# Recognition of a TRAM domain by a nanobody

A surface of alanine-rich strands gives a binder little to grip. At this site on a TRAM domain-containing protein from a Dehalococcoidia bacterium, small nonpolar side chains lay among charged residues and loops containing proline and aspartate. The problem was to cover the nonpolar surface closely while providing partners for the polar groups around it.

Target sequence: MEAILAAAEPYEIHGTRFFRIAWVTADDPDKVSQGRVAREGMYANPQPGDRVEIRVLLGVIDSVTKVEPAKDV

Starting nanobody sequence: QVQLQESGGGLVQAGGSLRLSCAVSGSISGIALVGWYRQAPGKQREFVASIYRGGDIYYRDSVKGRFTISRDNAKNTVYLQMNSLKPEDTAVYYCNALHWGGRSLSEVRRYWGQGTQVTVSS

Modelled complex:
């Protein structure tokens, strides 16, 4: 799903690295969603406002990739 | 800590135009998006338009083609150009920023301006 990243907090428990993330989607910009993704599934240097593709597999975030801003529709 | 100041509201006849401004100050680097919302008396607040840090723009369907959101990064100001105004556009218009302070996810928050009244007479 396409989203805009609101936040990405790095987190580590017993050597397992992940991000806790928050995002919004265009179809419900009032709703801030939260989840987590393994460090390996996240791109480098996430920033608030990045356009992202969030892949969800069986209710779990599998990957988050940065999408370049569209030049046209 | 983000401060938002709306201006540019007023009374206008149907078919007229207004431009709203939202001046943004404070911790601007943490802002993910700025949006416009409106609320008419007795109704729920509704989304109007948003502009994201990366430049993506979204509109409520009922305002597409009539309203244009834009920004001036040198002035830290977001604009809403409202053309072909209708009486049903009458509302208090609020700007809003989604912001993250950079530490904890609990610091994601929305900041709201005080609102500016737009009244469209028939």
């Amino acid at each position: 799903m396409e989203a805009i990243l609101a936040a990405a907090e790095p987190y580590e428990i017993h050597g397992t690295r992940f991000f806790r993330i928050a995002w919004v989607t265009a179809d419900d910009p009032d709703k801030v969603s939260q989840g987590r993704v393994a460090r390996e599934g996240m791109y480098a240097n996430p920033q608030p406002g990045d356009r992202v593709e969030i892949r969800v597999l069986l209710g779990v975030i599998d990957s988050v990739t940065k999408v370049e801003p569209a030049k046209d529709v | 800590q983000v401060q938002l100041q709306e201006s540019g509201g007023g009374l206008v006849q149907a078919g007229g135009s207004l431009r709203l401004s939202c001046a943004v100050s404070g911790s601007i680097s943490g802002i993910a998006l700025v949006g416009w919302y409106r609320q008419a008396p007795g109704k729920q607040r509704e989304f109007v338009a948003s502009i994201y840090r990366g430049g993506d723009i979204y509109y409520r369907d009922s305002v597409k083609g009539r309203f244009t959101i834009s920004r001036d990064n040198a002035k830290n100001t977001v604009y809403l150009q409202m053309n072909s105004l209708k009486p049903e556009d009458t509302a208090v218009y609020y700007c809003n920023a989604l912001h993250w302070g950079g530490r904890s996810l609990s610091e994601v928050r929305r900041y709201w301006g005080q609102g500016t009244q737009v009244t469209v007479s028939s």

All structures and binding outcomes here were predicted by computer, and none was measured. Numbering runs sequentially along each chain and follows no antibody scheme.

In the starting model, the binder's third complementarity-determining region (CDR3) laid Leu98, Trp100 and Leu105 across the target strand containing Ala6 to Glu9. CDR2 met target Ile4, Ala26, Pro48 and Arg51, while binder framework residues Tyr37 and Arg45 engaged target Asp30. Each mutant was made from, and compared with, the best design so far, called the reference.

## Arg53→Asn/Leu98→Val/Leu105→Trp

As a result of Arg53→Asn/Leu98→Val/Leu105→Trp, predicted affinity was lost. In the reference, binder Arg53 hydrogen-bonded to the backbone of target Pro48, Leu98 touched target Ala6 and Val32, and Leu105 nestled among target Ala7, Glu9, Arg20, Ile21, Ala22 and Gln34. Tryptophan may have been too bulky there, but the mutant could not be placed reliably, and no single mutation could be blamed.

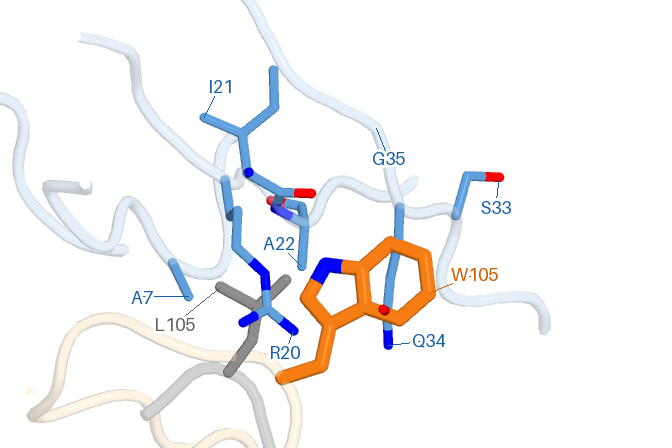
Leu105→Trp overlaid on the earlier pose near target Ala7, Arg20, Ala22 and Gln34, with the old side chain gray, the new one orange and target residues blue. The close-ups each come from a single predicted structure, whose polar contacts are dashed; the text goes by what most predictions agree on, which may be fewer bonds.

## Tyr52→Phe/Tyr58→Thr/Leu98→Glu

With Tyr52→Phe/Tyr58→Thr/Leu98→Glu, affinity was expected to decrease. The CDR2 tyrosines had rested on target Ile4 and Ala26, respectively, and Leu98 on nonpolar surface. Burying a carboxylate in place of leucine is usually costly, although no dependable structure emerged to support that explanation.

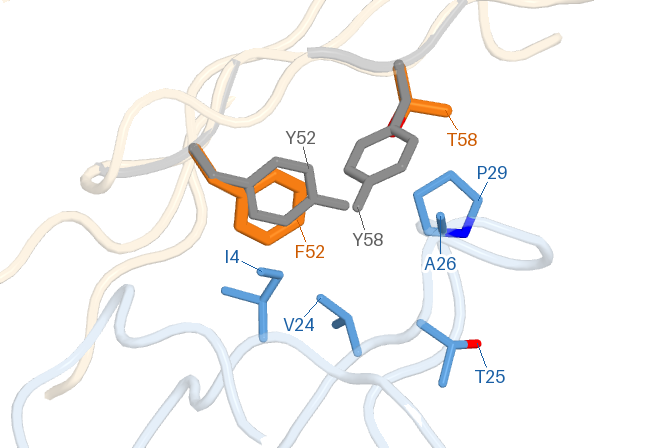
Tyr52→Phe/Tyr58→Thr overlaid on the earlier pose near target Ile4, Val24 and Ala26.

## Ser104→Gly

Carrying Ser104→Gly, the nanobody was predicted to be a weaker binder than the reference. This CDR3 serine only grazed target Glu9, so its contacts hardly explained the loss, and the mutant's placement was uncertain. Glycine may have loosened the loop that presented Leu105.

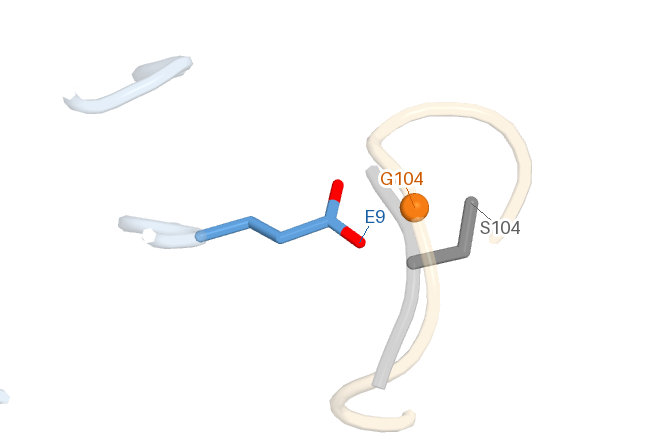
Ser104→Gly beside target Glu9.

## Tyr52→Asn

Following Tyr52→Asn, the nanobody was predicted to bind far more strongly. Asparagine preserved this CDR2 position's contact with target Ile4 and added a hydrogen bond to the backbone of target Gly49. Binder Tyr58 now also reached Ile4, while binder Leu98 left target Val32. The compact amide probably satisfied a backbone group that the long phenol was poorly placed to meet. This mutant became the reference.

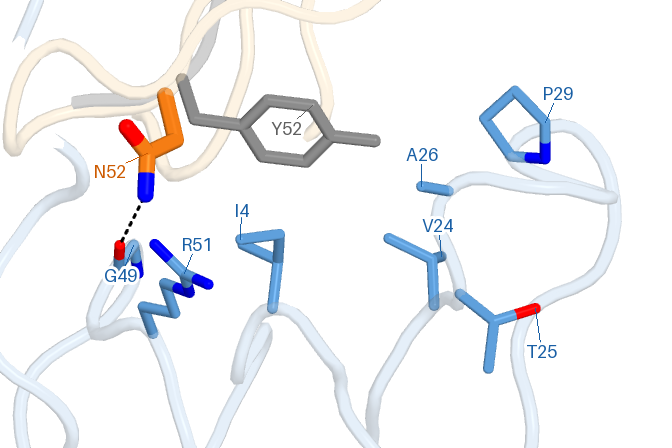
Tyr52→Asn among target Ile4, Ala26, Gly49 and Arg51.

## Leu98→Trp

The binder bearing Leu98→Trp underperformed the reference in predicted binding. Leucine at this CDR3 position lay against target Ala6 and Val24. The indole kept Val24 but exchanged Ala6 for Val32. Binder Phe47 gained target Asp27, while binder Leu105 lost its packing against target Glu9, suggesting that the added bulk disturbed the seating of CDR3.

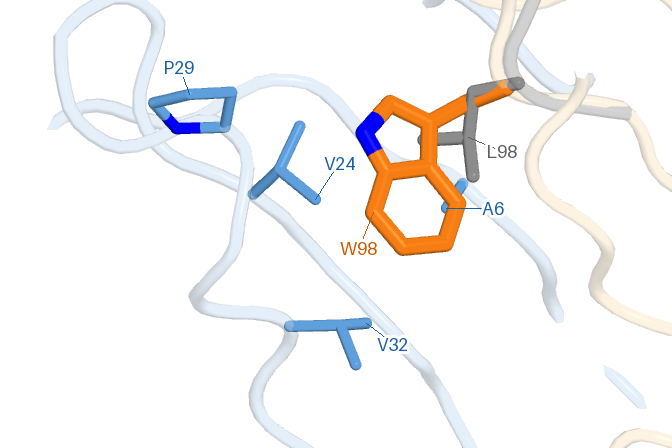
Leu98→Trp among target Ala6, Val24, Pro29 and Val32.

## Trp100→Phe

As a result of Trp100→Phe, much predicted affinity was lost. The CDR3 tryptophan had spanned target Ala7, Ala8, Glu9 and Pro48, whereas phenylalanine reached only Ala7 and Pro48. Aromatic character alone seemed insufficient: a surface of such small side chains probably needed the breadth of the indole.

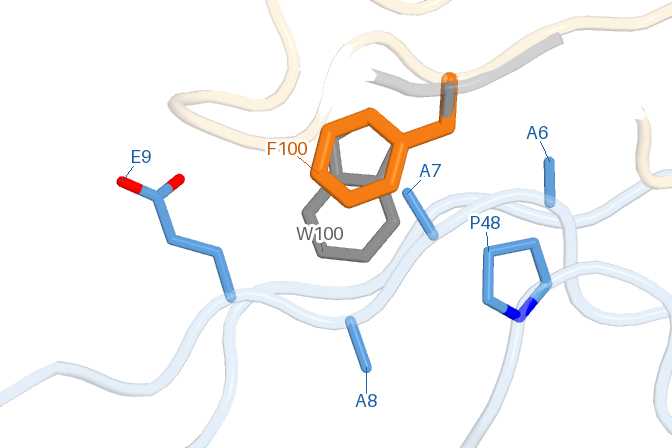
Trp100→Phe beside target Ala6 to Glu9 and Pro48.

## Leu98→Ile

With Leu98→Ile, affinity was expected to fall. Isoleucine retained target Val24 but lost Ala6, and binder Leu105 again lost its packing against target Glu9. A new hydrogen bond from binder Tyr37 to the backbone of target Pro29 did not compensate. Because an isomer of leucine gave up the same contacts as tryptophan, shape appeared to matter here as well as size.

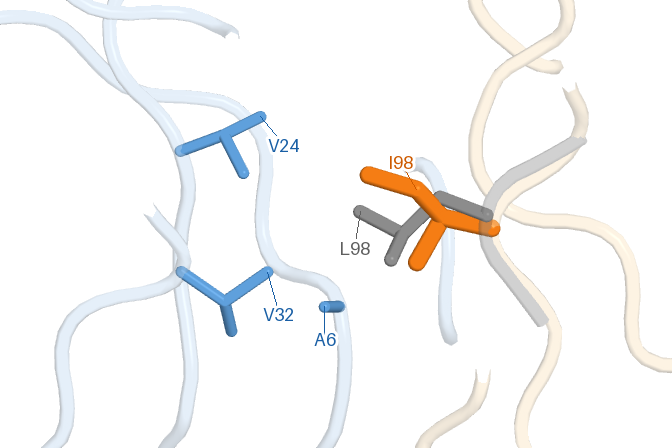
Leu98→Ile among target Ala6, Val24 and Val32.

## Ile57→Lys/Tyr59→Gly/His99→Arg

Carrying Ile57→Lys/Tyr59→Gly/His99→Arg, the nanobody was predicted to be a stronger binder. None of these CDR2 and CDR3 positions touched the target consistently before or after. Elsewhere, binder Leu33 in CDR1 replaced Asn52 against target Ile4. Added positive charge might have suited the acidic target, but direct contacts left the gain unexplained. All three mutations passed into the reference.

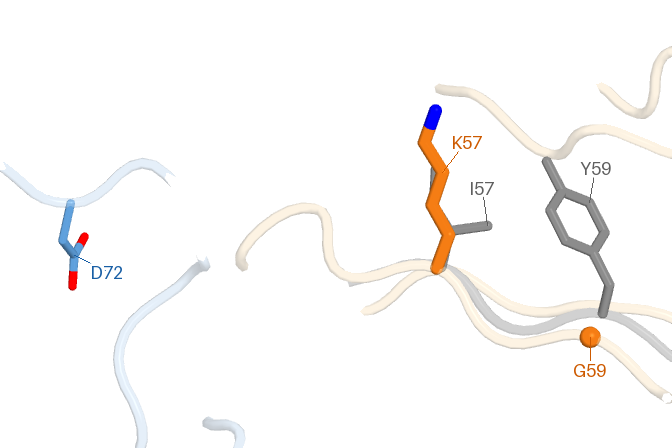
Ile57→Lys/Tyr59→Gly with target Asp72.

## Tyr58→Gln/Leu105→His/Arg110→Trp

Following Tyr58→Gln/Leu105→His/Arg110→Trp, computed binding was far weaker. Binder Tyr58 had covered target Ile4 and Ala26, Leu105 had occupied the patch around target Ala7 and Ile21, and Arg110 in CDR3 had hydrogen-bonded to the backbone of target Pro29 and Asp30. With all these regions altered and no trustworthy model of the complex, the loss could not be apportioned.

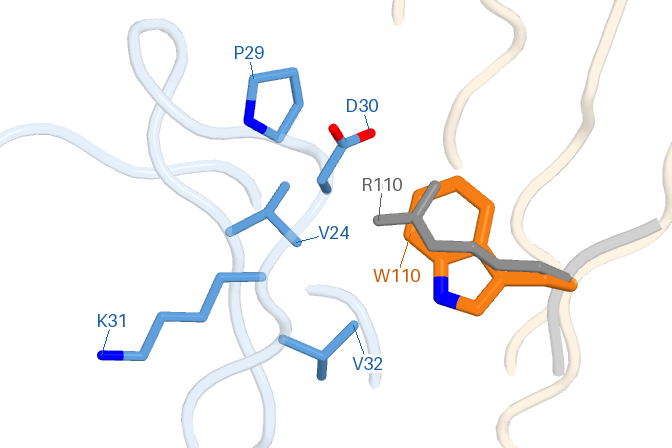
Arg110→Trp overlaid on the earlier pose near target Pro29, Asp30 and Val32.

## Glu107→Asp/Arg109→Tyr/Arg110→Ser

The binder bearing Glu107→Asp/Arg109→Tyr/Arg110→Ser outperformed the reference in predicted binding and replaced it. CDR3 positions 107 and 109 made no lasting target contact in either form. Where Arg110 had bonded to the target backbone, Ser110 lay against target Pro29 and Asp30 and hydrogen-bonded to the latter. A short donor may have let this loop approach more closely, although the serine was not tested alone.

The binder also shifted. Its Tyr37 gained a hydrogen bond to the backbone of target Ala26, its Phe47 moved from target Pro29 to Ala26, and its Arg53 released the backbone of target Pro48.

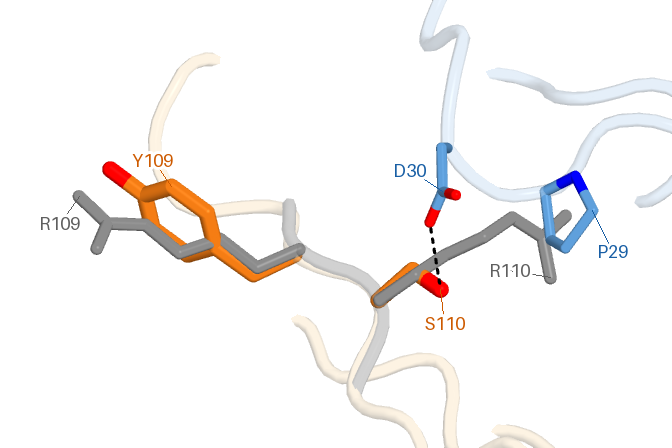
Arg109→Tyr/Arg110→Ser near target Pro29 and Asp30, with the old binder overlaid on the new pose.

## Asn52→Ser/Gly59→Tyr/Trp100→Phe

As a result of Asn52→Ser/Gly59→Tyr/Trp100→Phe, predicted affinity dropped sharply. Binder Ser52 lost the hydrogen bond to target Gly49, and Phe100 touched target Ala6 and Pro48 where tryptophan had covered Ala7, Glu9 and Pro48. The restored Tyr59 found target Ala70. The outcome agreed with the earlier cost of Trp100→Phe alone, but the other mutations may have contributed.

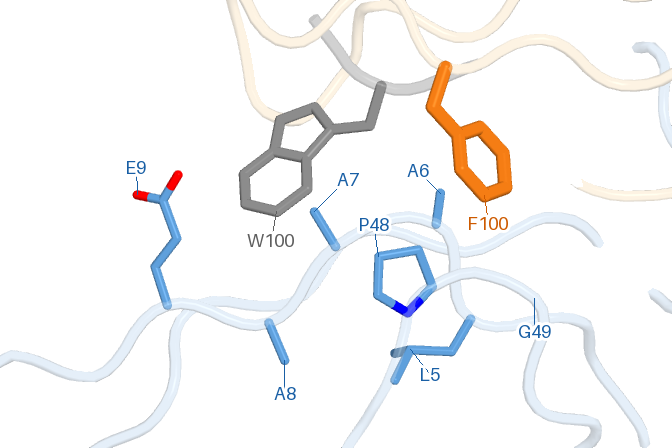
Trp100→Phe beside target Leu5 to Glu9, Pro48 and Gly49.

## Arg103→Val/Ser104→Leu/Ser110→Arg

With Arg103→Val/Ser104→Leu/Ser110→Arg, affinity was expected to decrease. Within CDR3, a glancing contact with target Glu9 passed from position 104 to 103. The returning Arg110 bonded to the backbone of target Pro29 but lacked serine's contacts with Asp30, and binder Phe47 lost its backbone hydrogen bond to target Asp27. This was consistent with a preference for serine at 110, without isolating it.

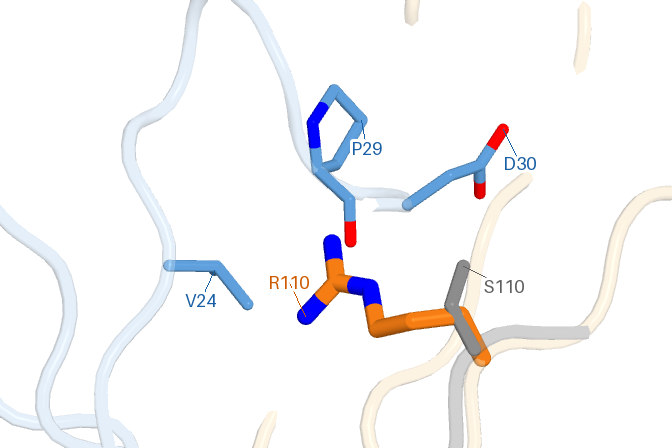
Ser110→Arg near target Val24, Pro29 and Asp30.

## Tyr58→Trp

Carrying Tyr58→Trp, the nanobody was predicted to bind about as well as the reference. In the shifted pose, this CDR2 tyrosine lay against target Arg51 and Pro69 and hydrogen-bonded to the Arg51 backbone. Tryptophan added packing against target Asp50 and Val67 and bonded to the Val67 backbone instead, while binder Asn52 switched its hydrogen bond from target Gly49 to Asp50. The exchanges apparently balanced, and tyrosine was retained.

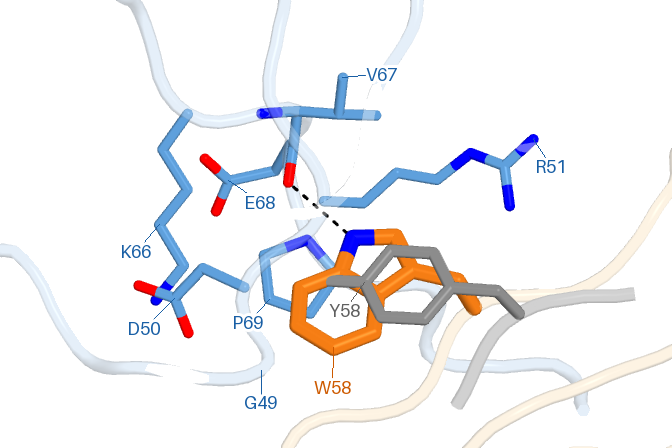
Tyr58→Trp among target Asp50, Arg51, Val67 and Pro69.

## Asp56→Arg

Following Asp56→Arg, the nanobody was predicted to bind far more weakly. The CDR2 aspartate had formed a salt bridge with target Lys66, despite lying near target Asp50. Arginine kept the contact with target Pro69 but set a positive charge beside Lys66, and binder Phe47 lost its backbone bond to target Asp27. Although the target was acidic overall, the nearby lysine seemed to decide which charge suited this position.

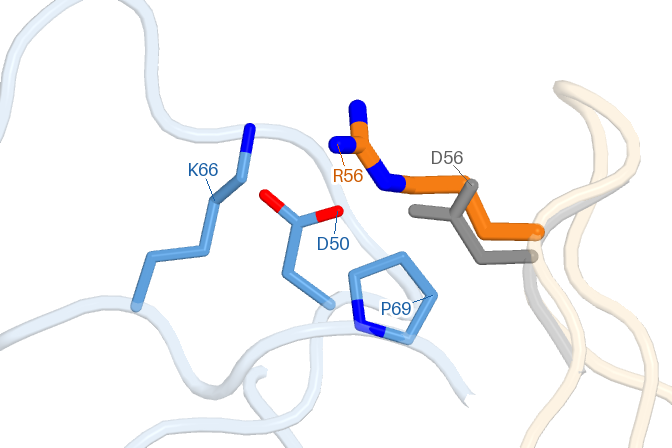
Asp56→Arg near target Asp50, Lys66 and Pro69.

## Lys57→His/Tyr58→Phe/Ser106→Asp

The binder bearing Lys57→His/Tyr58→Phe/Ser106→Asp fell far short of the reference in predicted binding. Binder Lys57 had by now paired its backbone with that of target Ala70 and touched Val73, whereas histidine held neither. The pose changed, and Phe58, lacking tyrosine's hydroxyl, lay on target Ala7, Ala22 and Val32 instead of Arg51 and Pro69. In CDR3, Asp106 formed a salt bridge with target Arg51, where serine had merely brushed Gln34. So broad a rearrangement could not be assigned to one mutation.

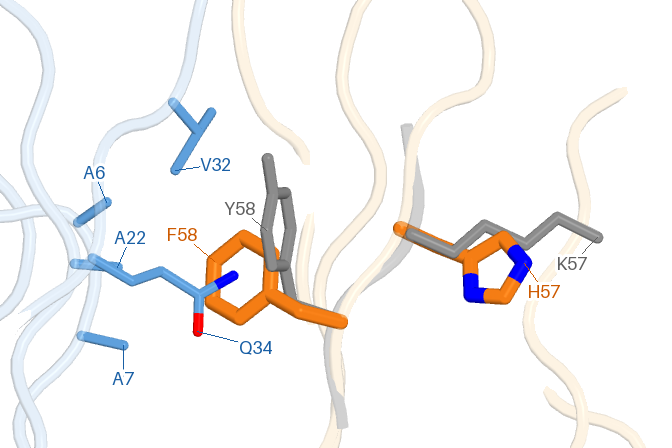
Lys57→His/Tyr58→Phe with target Ala7, Ala22 and Val32, the old binder overlaid on the new pose.

## Leu33→Pro/Tyr58→Glu/Ser110→Thr

As a result of Leu33→Pro/Tyr58→Glu/Ser110→Thr, computed affinity declined. In CDR1, proline touched target Gly49 where leucine had touched Ile4. Binder Glu58 stayed against target Arg51 but lost the backbone hydrogen bond and the contact with Pro69. Binder Thr110 still bonded to target Asp30 but lacked serine's close fit against Pro29 and Asp30. Any of these losses might have contributed.

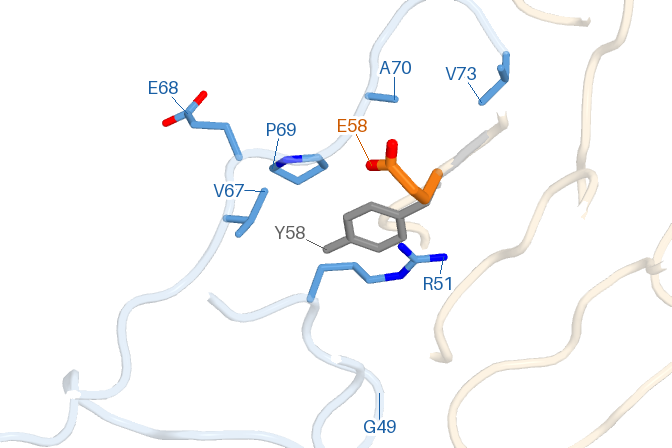
Tyr58→Glu near target Arg51, Val67 and Pro69.

## Trp100→Met/Leu105→Gln/Ser106→Gln

With Trp100→Met/Leu105→Gln/Ser106→Gln, affinity was expected to fall steeply. Binder Met100 retained only target Pro48, and Gln105 merely skimmed target Ala6, Ala7 and Glu9 in place of leucine's extensive packing. Binder Gln106 gained a hydrogen bond to the backbone of target Arg20, but Leu98 lost target Ala6 and Val24. The new polar contact apparently could not replace the nonpolar face of CDR3.

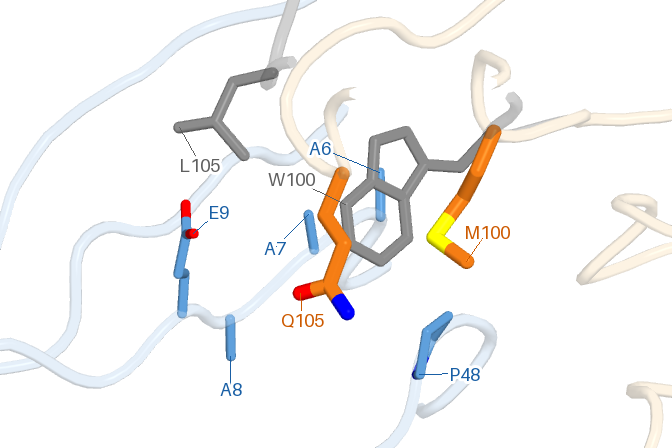
Trp100→Met/Leu105→Gln near target Ala6 to Glu9 and Pro48, with the old binder overlaid on the new pose.

## Tyr58→Gly/Ser106→Gly/Ser110→Arg

Carrying Tyr58→Gly/Ser106→Gly/Ser110→Arg, the nanobody was predicted to be a weaker binder. Its Gly58 gave up target Arg51 and Pro69 for faint contact with Ala26 and Asp27, and its Gly106 no longer brushed target Gln34. Its Arg110 bonded to the backbone of target Pro29 instead of to Asp30. The binder shifted, and its Arg45 lost the salt bridge to target Asp30. Lost packing and greater flexibility were both plausible causes.

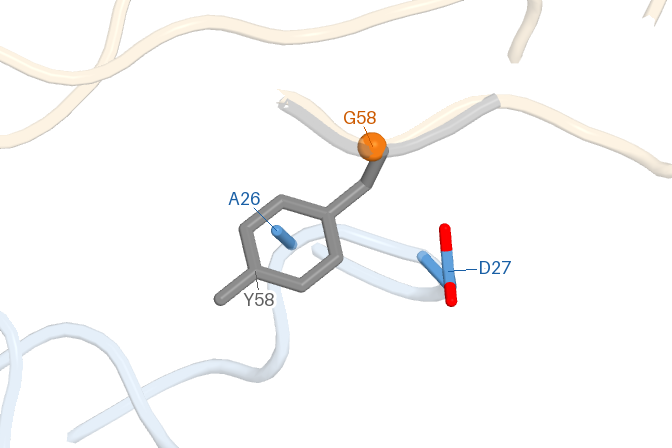
Tyr58→Gly near target Ala26 and Asp27, with the old binder overlaid on the new pose.

## The resulting design and the preferences of the site

The best design overall carried Tyr52→Asn/Ile57→Lys/Tyr59→Gly/His99→Arg/Glu107→Asp/Arg109→Tyr/Arg110→Ser and was predicted to bind far better than the starting nanobody.

Final sequence: QVQLQESGGGLVQAGGSLRLSCAVSGSISGIALVGWYRQAPGKQREFVASINRGGDKYGRDSVKGRFTISRDNAKNTVYLQMNSLKPEDTAVYYCNALRWGGRSLSDVYSYWGQGTQVTVSS

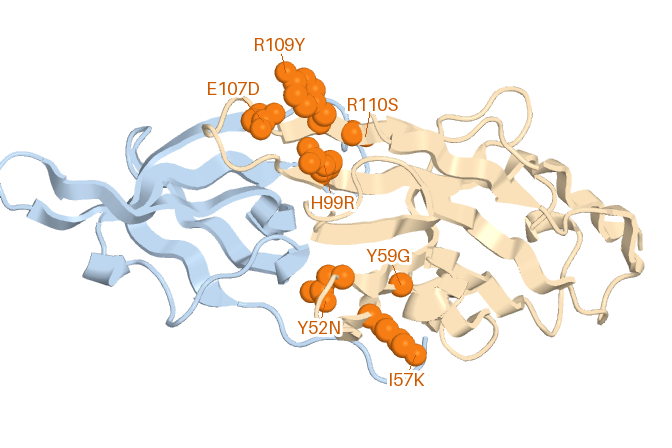
The whole final complex, with the target pale blue, the binder pale orange and side chains that differ from the start shown as orange spheres.

The predictions favored a closely fitted nonpolar CDR3 over the target's alanine-rich strands: leucine at binder position 98 against target Ala6 and Val24, and tryptophan at 100 reaching from target Ala7 and Glu9 to Pro48. Single mutations supported both choices. Binder Leu105 packed extensively, though its replacements were tested only in combination.

Around this core, they favored well-placed polar groups. In CDR2, these were asparagine at 52 for the backbone of target Gly49, a carboxylate at 56 for target Lys66, and a hydrogen-bonding aromatic residue, tyrosine or tryptophan, at 58 against target Arg51 and Pro69. The target loop from Ala26 to Asp30 was held by binder framework residues Tyr37, Arg45, Phe47 and Trp112, together with Ser110, whose advantage was inferred only from combined mutations.

The predictions disfavored a smaller ring at binder position 100, added bulk or altered branching at 98, a positive charge at 56 and glycine at 104. New hydrogen bonds or salt bridges did not rescue mutants that gave up the packing of CDR3 or the aromatic ring at 58.